A phenylalanine sits on a short strand of the target, an iron-containing alcohol dehydrogenase from an unclassified Streptomyces, and offers its ring to a binder. Beside it runs a helix bearing charged side chains, an alanine and a glycine. The binder here is a 118-residue nanobody.

Target sequence, possibly a single domain: MTFTYEALPMRVLFGAGSLGQLPQEADRLGLGRLLVLSTPGQRPLAERAAGLLGPTCAGLFGEARMHVPVEIADAARAAARDAGADGCLAIGGGSTVGLGKAAARDTGLPVIASAHSSPMP

Starting nanobody: EVQLVESGGGLVQPGGSLRLSCAASDYLSNFIVVGWYRQAPGKGREFVAAIYSDGSTNYADSVKGRFTISRDNSKNTVYLQMNSLRAEDTAVYYCAALRRSYISPMYWGQGTQVTVSS

In silico complex, binder last:
């Protein structure tokens, strides 16, 4: 099951499905440079997503925190700029989605949130 | 800055074998993932195989059972053993990696050509 939700002034896109389908979904949305976001606890899943994305992975930022401290949001925004990201991929729970939204507020980058935290297909 | 240098490409007949090497300019323990990707003429770059910091591996369906990714930490090198090669495996093969750091871009090698032809 896959669905997309976009809310102005930022875009949050939800995708349900296997991690192996992420490159195709990013391509369909016109996104070729995704910064992958995770909490430290969900980092192994984010690492697998990054490996599968390959050229679509602009980088990984694994320090999402609850309440999204300003310093963390600033660091994620800087990482997205330095990597030339055209979007963010939030892996895991609400803290990574929150980080993506905070970074998007300043940059306008779309945020893809994975509804699946399941093992690789 | 991280540098990745691929080697081991070449011309091979169908059914043959090649081993690709990716030599890193830093200790392999400093990477969270090292992977192989390939790009055939006129196509996008696609995932082939990855090895993760915990030693686990992942493979594209098209190469499972034929290709094996491995690493030698003492040589800072990741390998892709390619067996039972087919014409459709013809591509430029790229090594790529993410560093274990607060923020890491994806680092890419220059690529090595693999041609499977009669």
């Amino acid at each position: 099951m896959t669905f997309t939700y976009e809310a102005l002034p930022m875009r949050v896109l939800f995708g349900a499905g296997s991690l192996g389908q992420l490159p195709q979904e990013a391509d369909r949305l016109g996104l070729g440079r995704l910064l992958v976001l995770s909490t430290p606890g969900q980092r192994p899943l984010a690492e697998r997503a990054a490996g599968l994305l390959g050229p679509t992975c602009a980088g990984l930022f694994g320090e999402a925190r609850m309440h999204v401290p300003v310093e963390i949001a600033d660091a994620a925004r800087a990482a997205a700029r330095d990597a030339g990201a055209d979007g963010c991929l939030a892996i895991g729970g609400g803290s990574t989605v929150g980080l993506g939204k905070a970074a998007a507020r300043d940059t306008g980058l779309p945020v893809i949130a994975s509804a699946h935290s399941s093992p690789m297909p | 800055e991280v540098q990745l240098v691929e080697s081991g490409g070449g011309l091979v007949q169908p059914g043959g074998s090649l081993r690709l090497s990716c030599a890193a300019s830093d200790y392999l323990s400093n990477f969270i993932v090292v992977g192989w990707y390939r790009q055939a003429p006129g196509k996008g770059r696609e995932f082939v195989a990855a090895i993760y910091s915990d030693g686990s591996t992942n493979y594209a369906d098209s190469v499972k059972g034929r290709f094996t990714i491995s690493r030698d930490n003492s040589k800072n090198t990741v390998y892709l053993q390619m067996n039972s090669l087919r014409a459709e495996d013809t591509a430029v093969y790229y090594c790529a990696a993410l560093r274990r750091s607060y923020i890491s871009p994806m680092y890419w090698g220059q690529g090595t050509q693999v041609t499977v032809s009669s």

All structures here are predicted, and every verdict on binding is computed from them, not measured. Residues are numbered sequentially along each chain, without an antibody numbering scheme.

In the starting model, the nanobody's CDR3 loop lies along the target's strand at Leu60 and Phe61. CDR1 and CDR2 meet the helix at Glu47 and Arg48, and framework residues cover the target from Gly51 to Pro55. Each variant makes one or more swaps in the template, meaning the best design so far.

## Variant 1: CDR2 and CDR3

Tighter or looser binding after p.Tyr52Phe + p.Ser104Asn? Prediction: looser.

In the template, Tyr52 rests against the target's Arg48, and Ser104 shares a backbone hydrogen bond with the target's Leu60. The variant cannot be placed reliably on the target, so its contacts are unknown and either swap could be responsible.

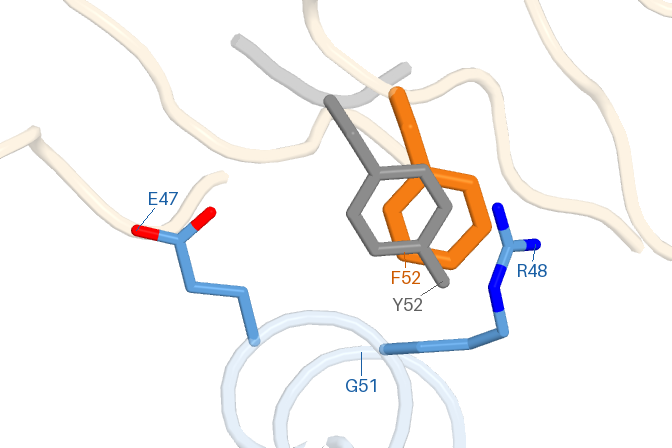
The p.Tyr52Phe swap near the target's Glu47, Arg48 and Gly51, with the old side chain gray, the new one orange and target residues blue. Each close-up shows one of several predicted models, with close polar atoms joined by dashes; the discussion ignores those that don't recur across predictions.

## Variant 2: two serines

Is this binder improved by p.Arg99Ser + p.Pro105Ser? Prediction: it appears not; little changes.

In CDR3, Arg99 only grazes the target's Arg43, and Pro105 its Ala58 and Gly59. Neither serine makes a lasting contact. The binder's Ser104 gains a hydrogen bond to Arg43 and packing against the target's Leu60, while its Ile103 loses the target's Phe61, perhaps an even trade.

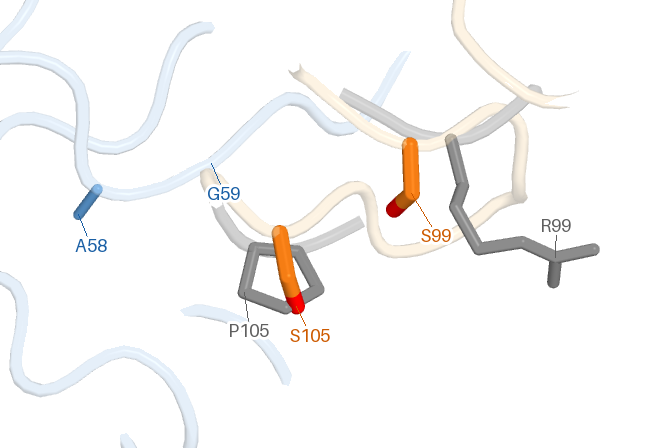
The p.Arg99Ser + p.Pro105Ser swaps, with the target's Ala58 and Gly59.

## Variant 3: an acid at 98

What happens to binding when the nanobody carries p.Leu98Glu? Prediction: it probably deteriorates sharply.

Leu98, in CDR3, lightly brushes the target's Ala50 and Leu60. With glutamate, no dependable binding arrangement emerges. A likely reason is that this nonpolar patch offers a charged group nothing in return for the water it would shed.

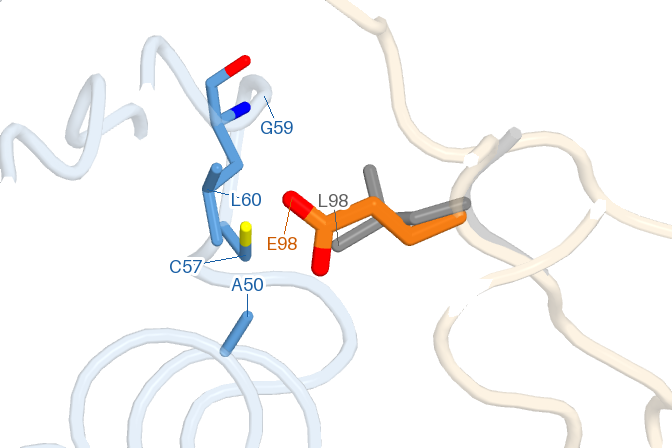
The p.Leu98Glu variant laid onto the template's pose, with the target's Ala50, Cys57, Gly59 and Leu60.

## Variant 4: an amide at 101

Tighter or looser after p.Ser101Asn? Prediction: neither, really.

Ser101 in CDR3 hydrogen-bonds to the target's Arg43 through its backbone, and asparagine does the same. A backbone bond can often survive a change of side chain.

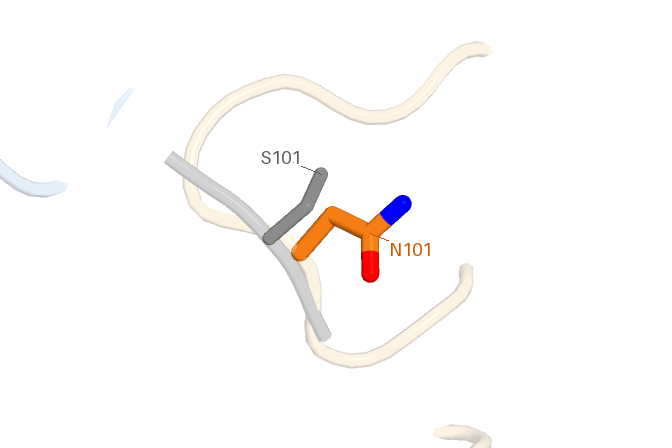
The p.Ser101Asn swap, with no target residue close enough to draw.

## Variant 5: leucine at 52

Does p.Tyr52Leu improve the binder? Prediction: it appears not; binding worsens greatly.

Tyrosine's flat ring suits an arginine such as the target's Arg48, whereas leucine is shorter, branched and not aromatic. That may explain the loss, though the variant's placement is too uncertain to show it.

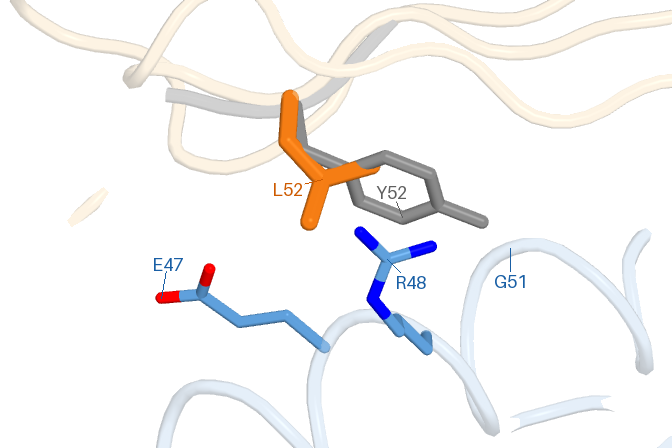
The p.Tyr52Leu variant laid onto the template's pose, with the target's Glu47, Arg48 and Gly51.

## Variant 6: a CDR2 pair

What happens to binding with p.Tyr52Phe + p.Ser56Pro? Prediction: it probably deteriorates.

Both original residues engage the target's Arg48, Tyr52 by packing and Ser56 by a hydrogen bond. The swaps remove both hydroxyls, and the model finds no convincing fit. Phenylalanine again comes with a second swap, so its own effect remains unclear.

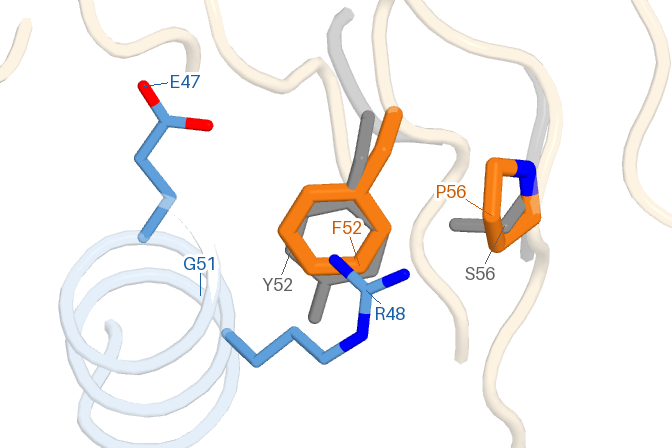
The p.Tyr52Phe + p.Ser56Pro swaps, with the target's Glu47, Arg48 and Gly51.

## Variant 7: positions 52 and 98

Tighter or looser after p.Tyr52His + p.Leu98Ile? Prediction: much looser.

Histidine brings a smaller, more polar ring to the position facing the target's Arg48, and isoleucine shifts a branch near its Ala50 and Leu60. Without a trustworthy model of the complex, the two effects cannot be separated.

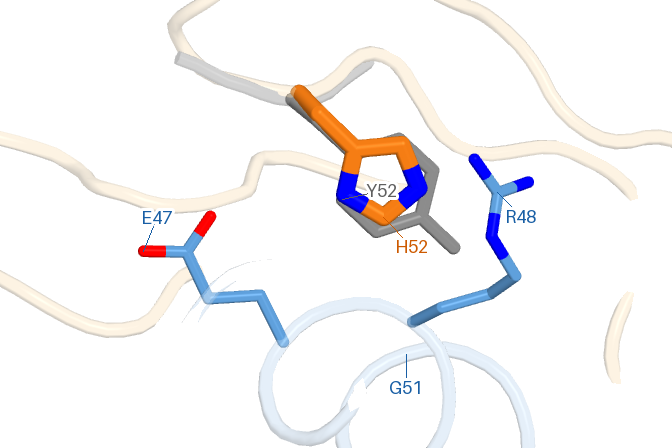
The p.Tyr52His swap, with the target's Glu47, Arg48 and Gly51.

## Variant 8: leucine at 102

Is the binder improved by p.Tyr102Leu? Prediction: it appears not; binding holds steady.

Tyr102 in CDR3 lies against the target's Phe61 and Glu63. Leucine keeps only the Glu63 contact, suggesting that the meeting of the two rings adds little.

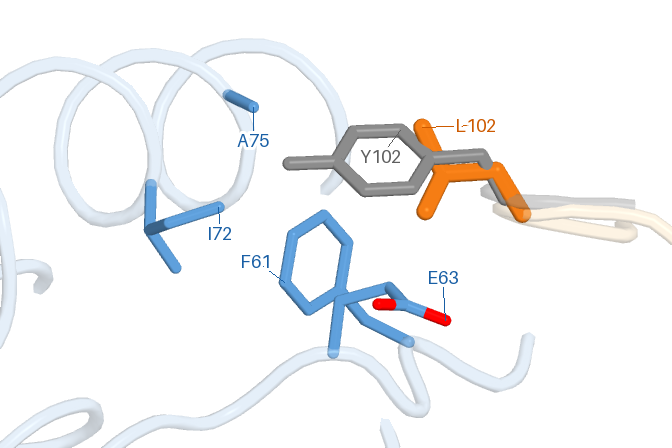
The p.Tyr102Leu swap, with the target's Phe61, Glu63, Ile72 and Ala75.

## Variant 9: an acid at 102

What happens to binding with p.Tyr102Glu? Prediction: it probably stays level.

Glutamate also gives up the target's Phe61, and sits against the like-charged Glu63. It gains a backbone hydrogen bond with the target's Gly62. These effects may cancel, or the side chain may simply matter little.

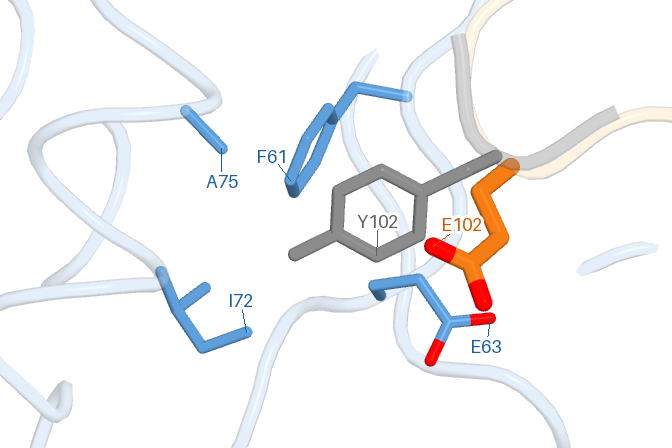
The p.Tyr102Glu swap, with the target's Phe61, Glu63, Ile72 and Ala75.

## Variant 10: arginine at 52

Tighter or looser after p.Tyr52Arg? Prediction: far looser.

A positive side chain replaces the ring that leans on the target's Arg48, and the nanobody's position becomes uncertain. Repulsion could contribute, but neutral leucine fares badly too, so losing the tyrosine is the simpler explanation.

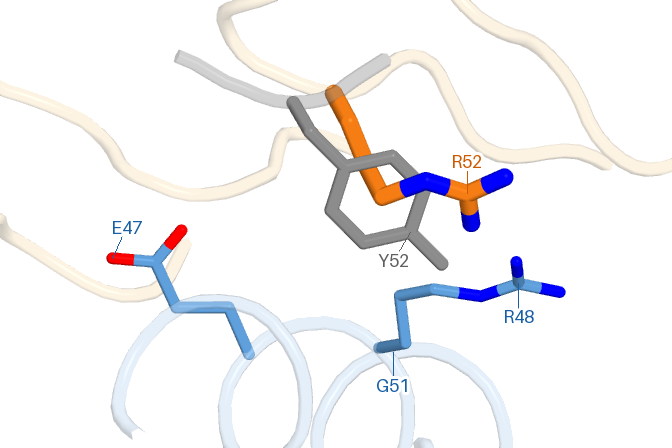
The p.Tyr52Arg swap, with the target's Glu47, Arg48 and Gly51.

## Variant 11: methionine at 98

Does p.Leu98Met improve the binder? Prediction: it appears so.

Where leucine only skims the target's Ala50 and Leu60, methionine settles against both and against Gly59. Its longer, flexible chain seems to fill this nonpolar patch without the charge that glutamate brings. This variant becomes the template.

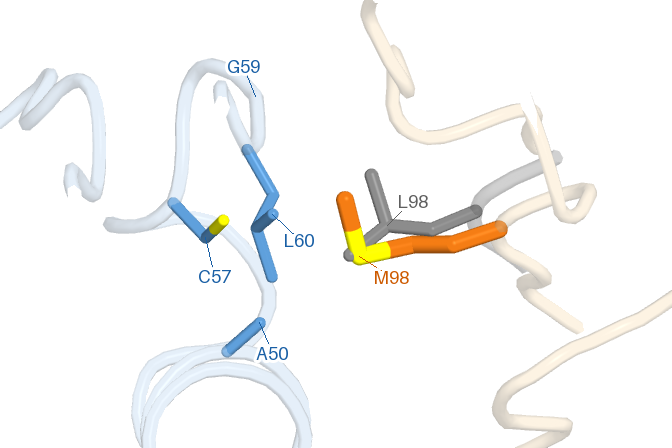
The p.Leu98Met swap, with the target's Ala50, Cys57, Gly59 and Leu60.

## Variant 12: arginine at 102

What happens to binding with p.Tyr102Arg? Prediction: it probably stays level.

Arginine keeps tyrosine's contacts with the target's Phe61 and Glu63 and adds a salt bridge to Glu63. With neither charge making a difference here, the position may be open to water, which screens such interactions. The template keeps Tyr102.

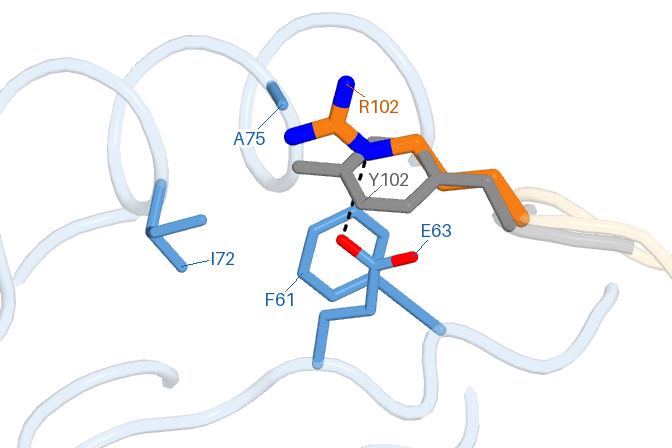
The p.Tyr102Arg swap, with the target's Phe61, Glu63, Ile72 and Ala75.

## Variant 13: a ring at 33

Tighter or looser after p.Val33Phe? Prediction: tighter.

Val33 in CDR1 scarcely reaches the target's Gly51, while phenylalanine lies against both Ala50 and Gly51. Such small residues leave a flat stretch of helix, which a ring plausibly covers better. Phe33 joins Met98 in the template.

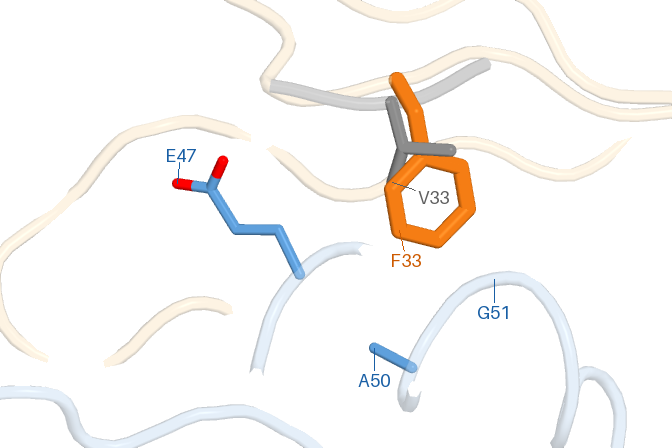
The p.Val33Phe swap, with the target's Glu47, Ala50 and Gly51.

## Variant 14: two isoleucines

Is the binder improved by p.Ile32Arg + p.Ile103Trp? Prediction: it appears so.

In CDR1, Arg32 keeps isoleucine's packing on the target's Glu47 and adds a salt bridge to it, despite approaching the positive Arg43. In CDR3, Trp103 extends isoleucine's contact with the target's Phe61 and Ala79 to Asp82 and Ala83. The binder's Tyr52 now touches Glu47 too, and its Tyr102 forms a backbone hydrogen bond with the target's Gly62. This variant alone cannot assign credit, and both swaps enter the template.

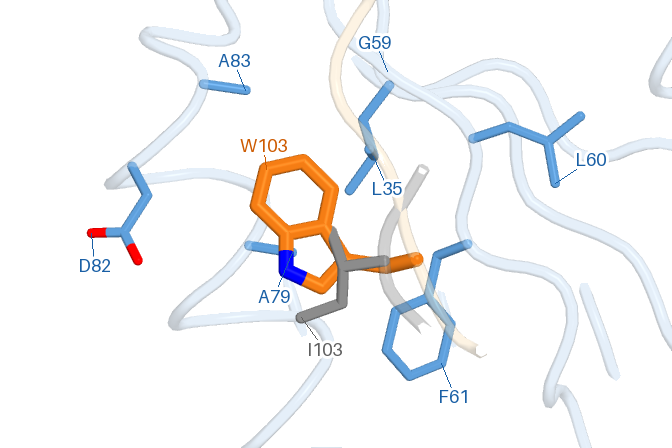
The p.Ile103Trp swap, with target residues including Phe61, Ala79, Asp82 and Ala83.

## Variant 15: revisiting 103

What happens to binding with p.Trp103Ile? Prediction: it probably stays level.

Isoleucine keeps the target's Phe61 and Ala79 but loses Asp82 and Ala83. The binder also loses its bond from Tyr102 to Gly62 and its contact from Met106 to Gly54, while its Ser104 gains packing on Leu60. Tryptophan's extra reach seems to add little, though the template retains it.

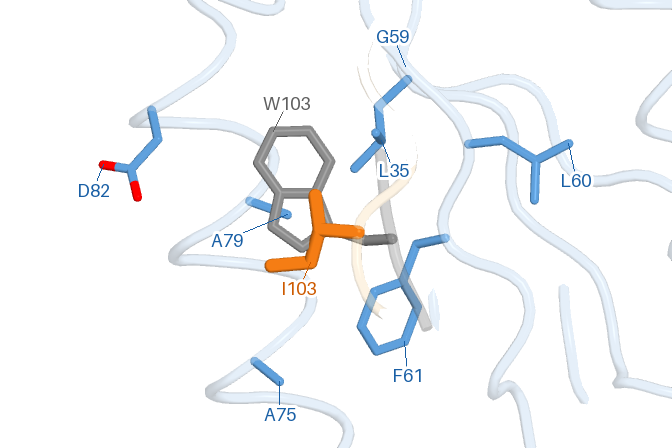
The p.Trp103Ile swap, with target residues including Phe61, Ala79 and Asp82.

## Variant 16: an acid at 58

Tighter or looser after p.Asn58Asp? Prediction: neither, really.

Asn58 in CDR2 makes only glancing contact with the target's Leu52. Aspartate forms a salt bridge with the target's Arg48 and touches its Met120. These contacts look favorable and do not explain the level result, so the template keeps Asn58.

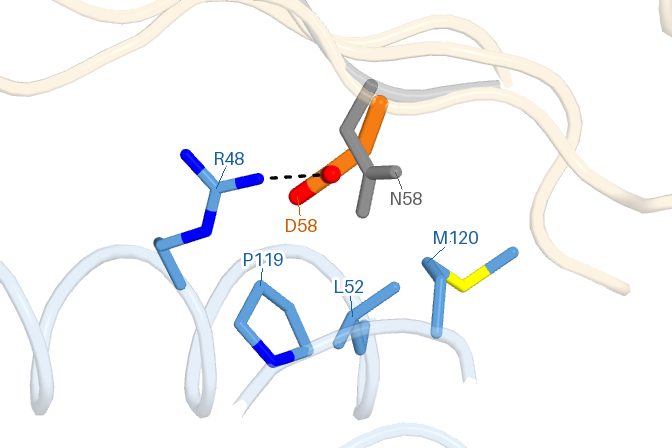
The p.Asn58Asp swap, with the target's Arg48, Leu52, Pro119 and Met120.

## Variant 17: CDR3 neighbors

Does p.Ser101Arg + p.Tyr102Pro improve the binder? Prediction: it appears not; little changes.

Ser101 has no stable contact in this template, and arginine finds none either. Proline loses the target's Phe61 but keeps the Glu63 contact and the backbone bond with Gly62. The binder's Trp103 trades the target's Asp82 for Leu35 and Gly59. This stretch again seems tolerant, and the template stands.

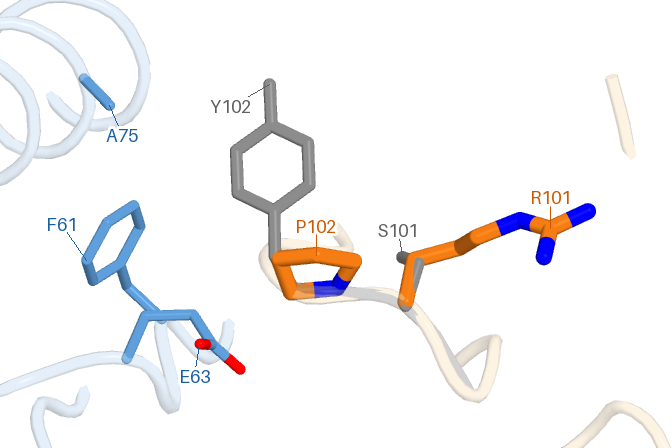
The p.Ser101Arg + p.Tyr102Pro swaps, with the target's Phe61, Glu63 and Ala75.

## Variant 18: revisiting 32

What happens to binding with p.Arg32Ile? Prediction: it probably deteriorates.

Isoleucine still touches the target's Glu47, but the salt bridge goes, as does the contact between the binder's Tyr52 and Glu47. Removing the like charge near the target's Arg43 and restoring Ser101's backbone bond to it apparently fail to compensate. Together with variant 15, this points to Arg32 as the main source of variant 14's predicted gain.

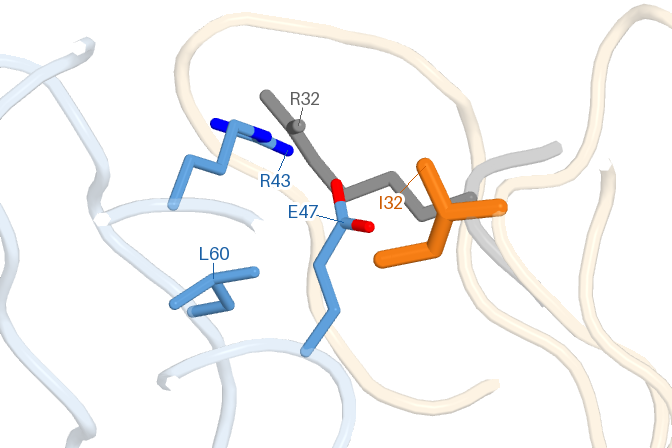
The p.Arg32Ile swap, with the target's Arg43, Glu47 and Leu60.

## What the target wants

The best design is variant 14, carrying p.Ile32Arg + p.Val33Phe + p.Leu98Met + p.Ile103Trp. It is predicted to bind far better than the start, with moderate confidence in the modelled interface.

Final nanobody: EVQLVESGGGLVQPGGSLRLSCAASDYLSNFRFVGWYRQAPGKGREFVAAIYSDGSTNYADSVKGRFTISRDNSKNTVYLQMNSLRAEDTAVYYCAAMRRSYWSPMYWGQGTQVTVSS

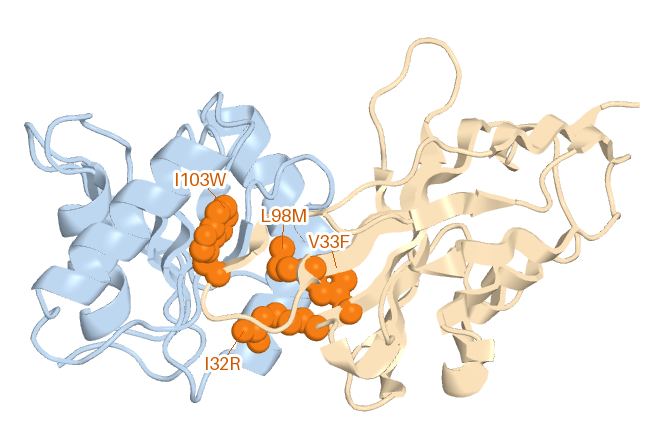
The final complex, with the target pale blue, the binder pale orange and side chains that differ from the start as orange spheres.

The predictions favor a binder that fits closely around the target's helix: arginine at 32 to pair with Glu47, phenylalanine at 33 over Ala50 and Gly51, methionine at 98 against Ala50, Gly59 and Leu60, and tyrosine at 52 against Arg48.

The binder's Tyr37, Arg45, Phe47, Met106 and Trp108 cover the target from Gly51 to Cys57, though no swap tests them. Along the strand, the backbones of binder residues 102 and 104 hydrogen-bond to the target's Gly62 and Leu60. Position 103 accepts either isoleucine or tryptophan against the target's Phe61 and Ala79, while 101 and 102 tolerate varied side chains.

The predictions argue against an acid at 98, against replacing Tyr52 and against returning to isoleucine at 32. They also caution against adding salt bridges for their own sake: those from binder positions 58 and 102 bring no computed gain, and only the one from 32 to the target's Glu47 appears to help.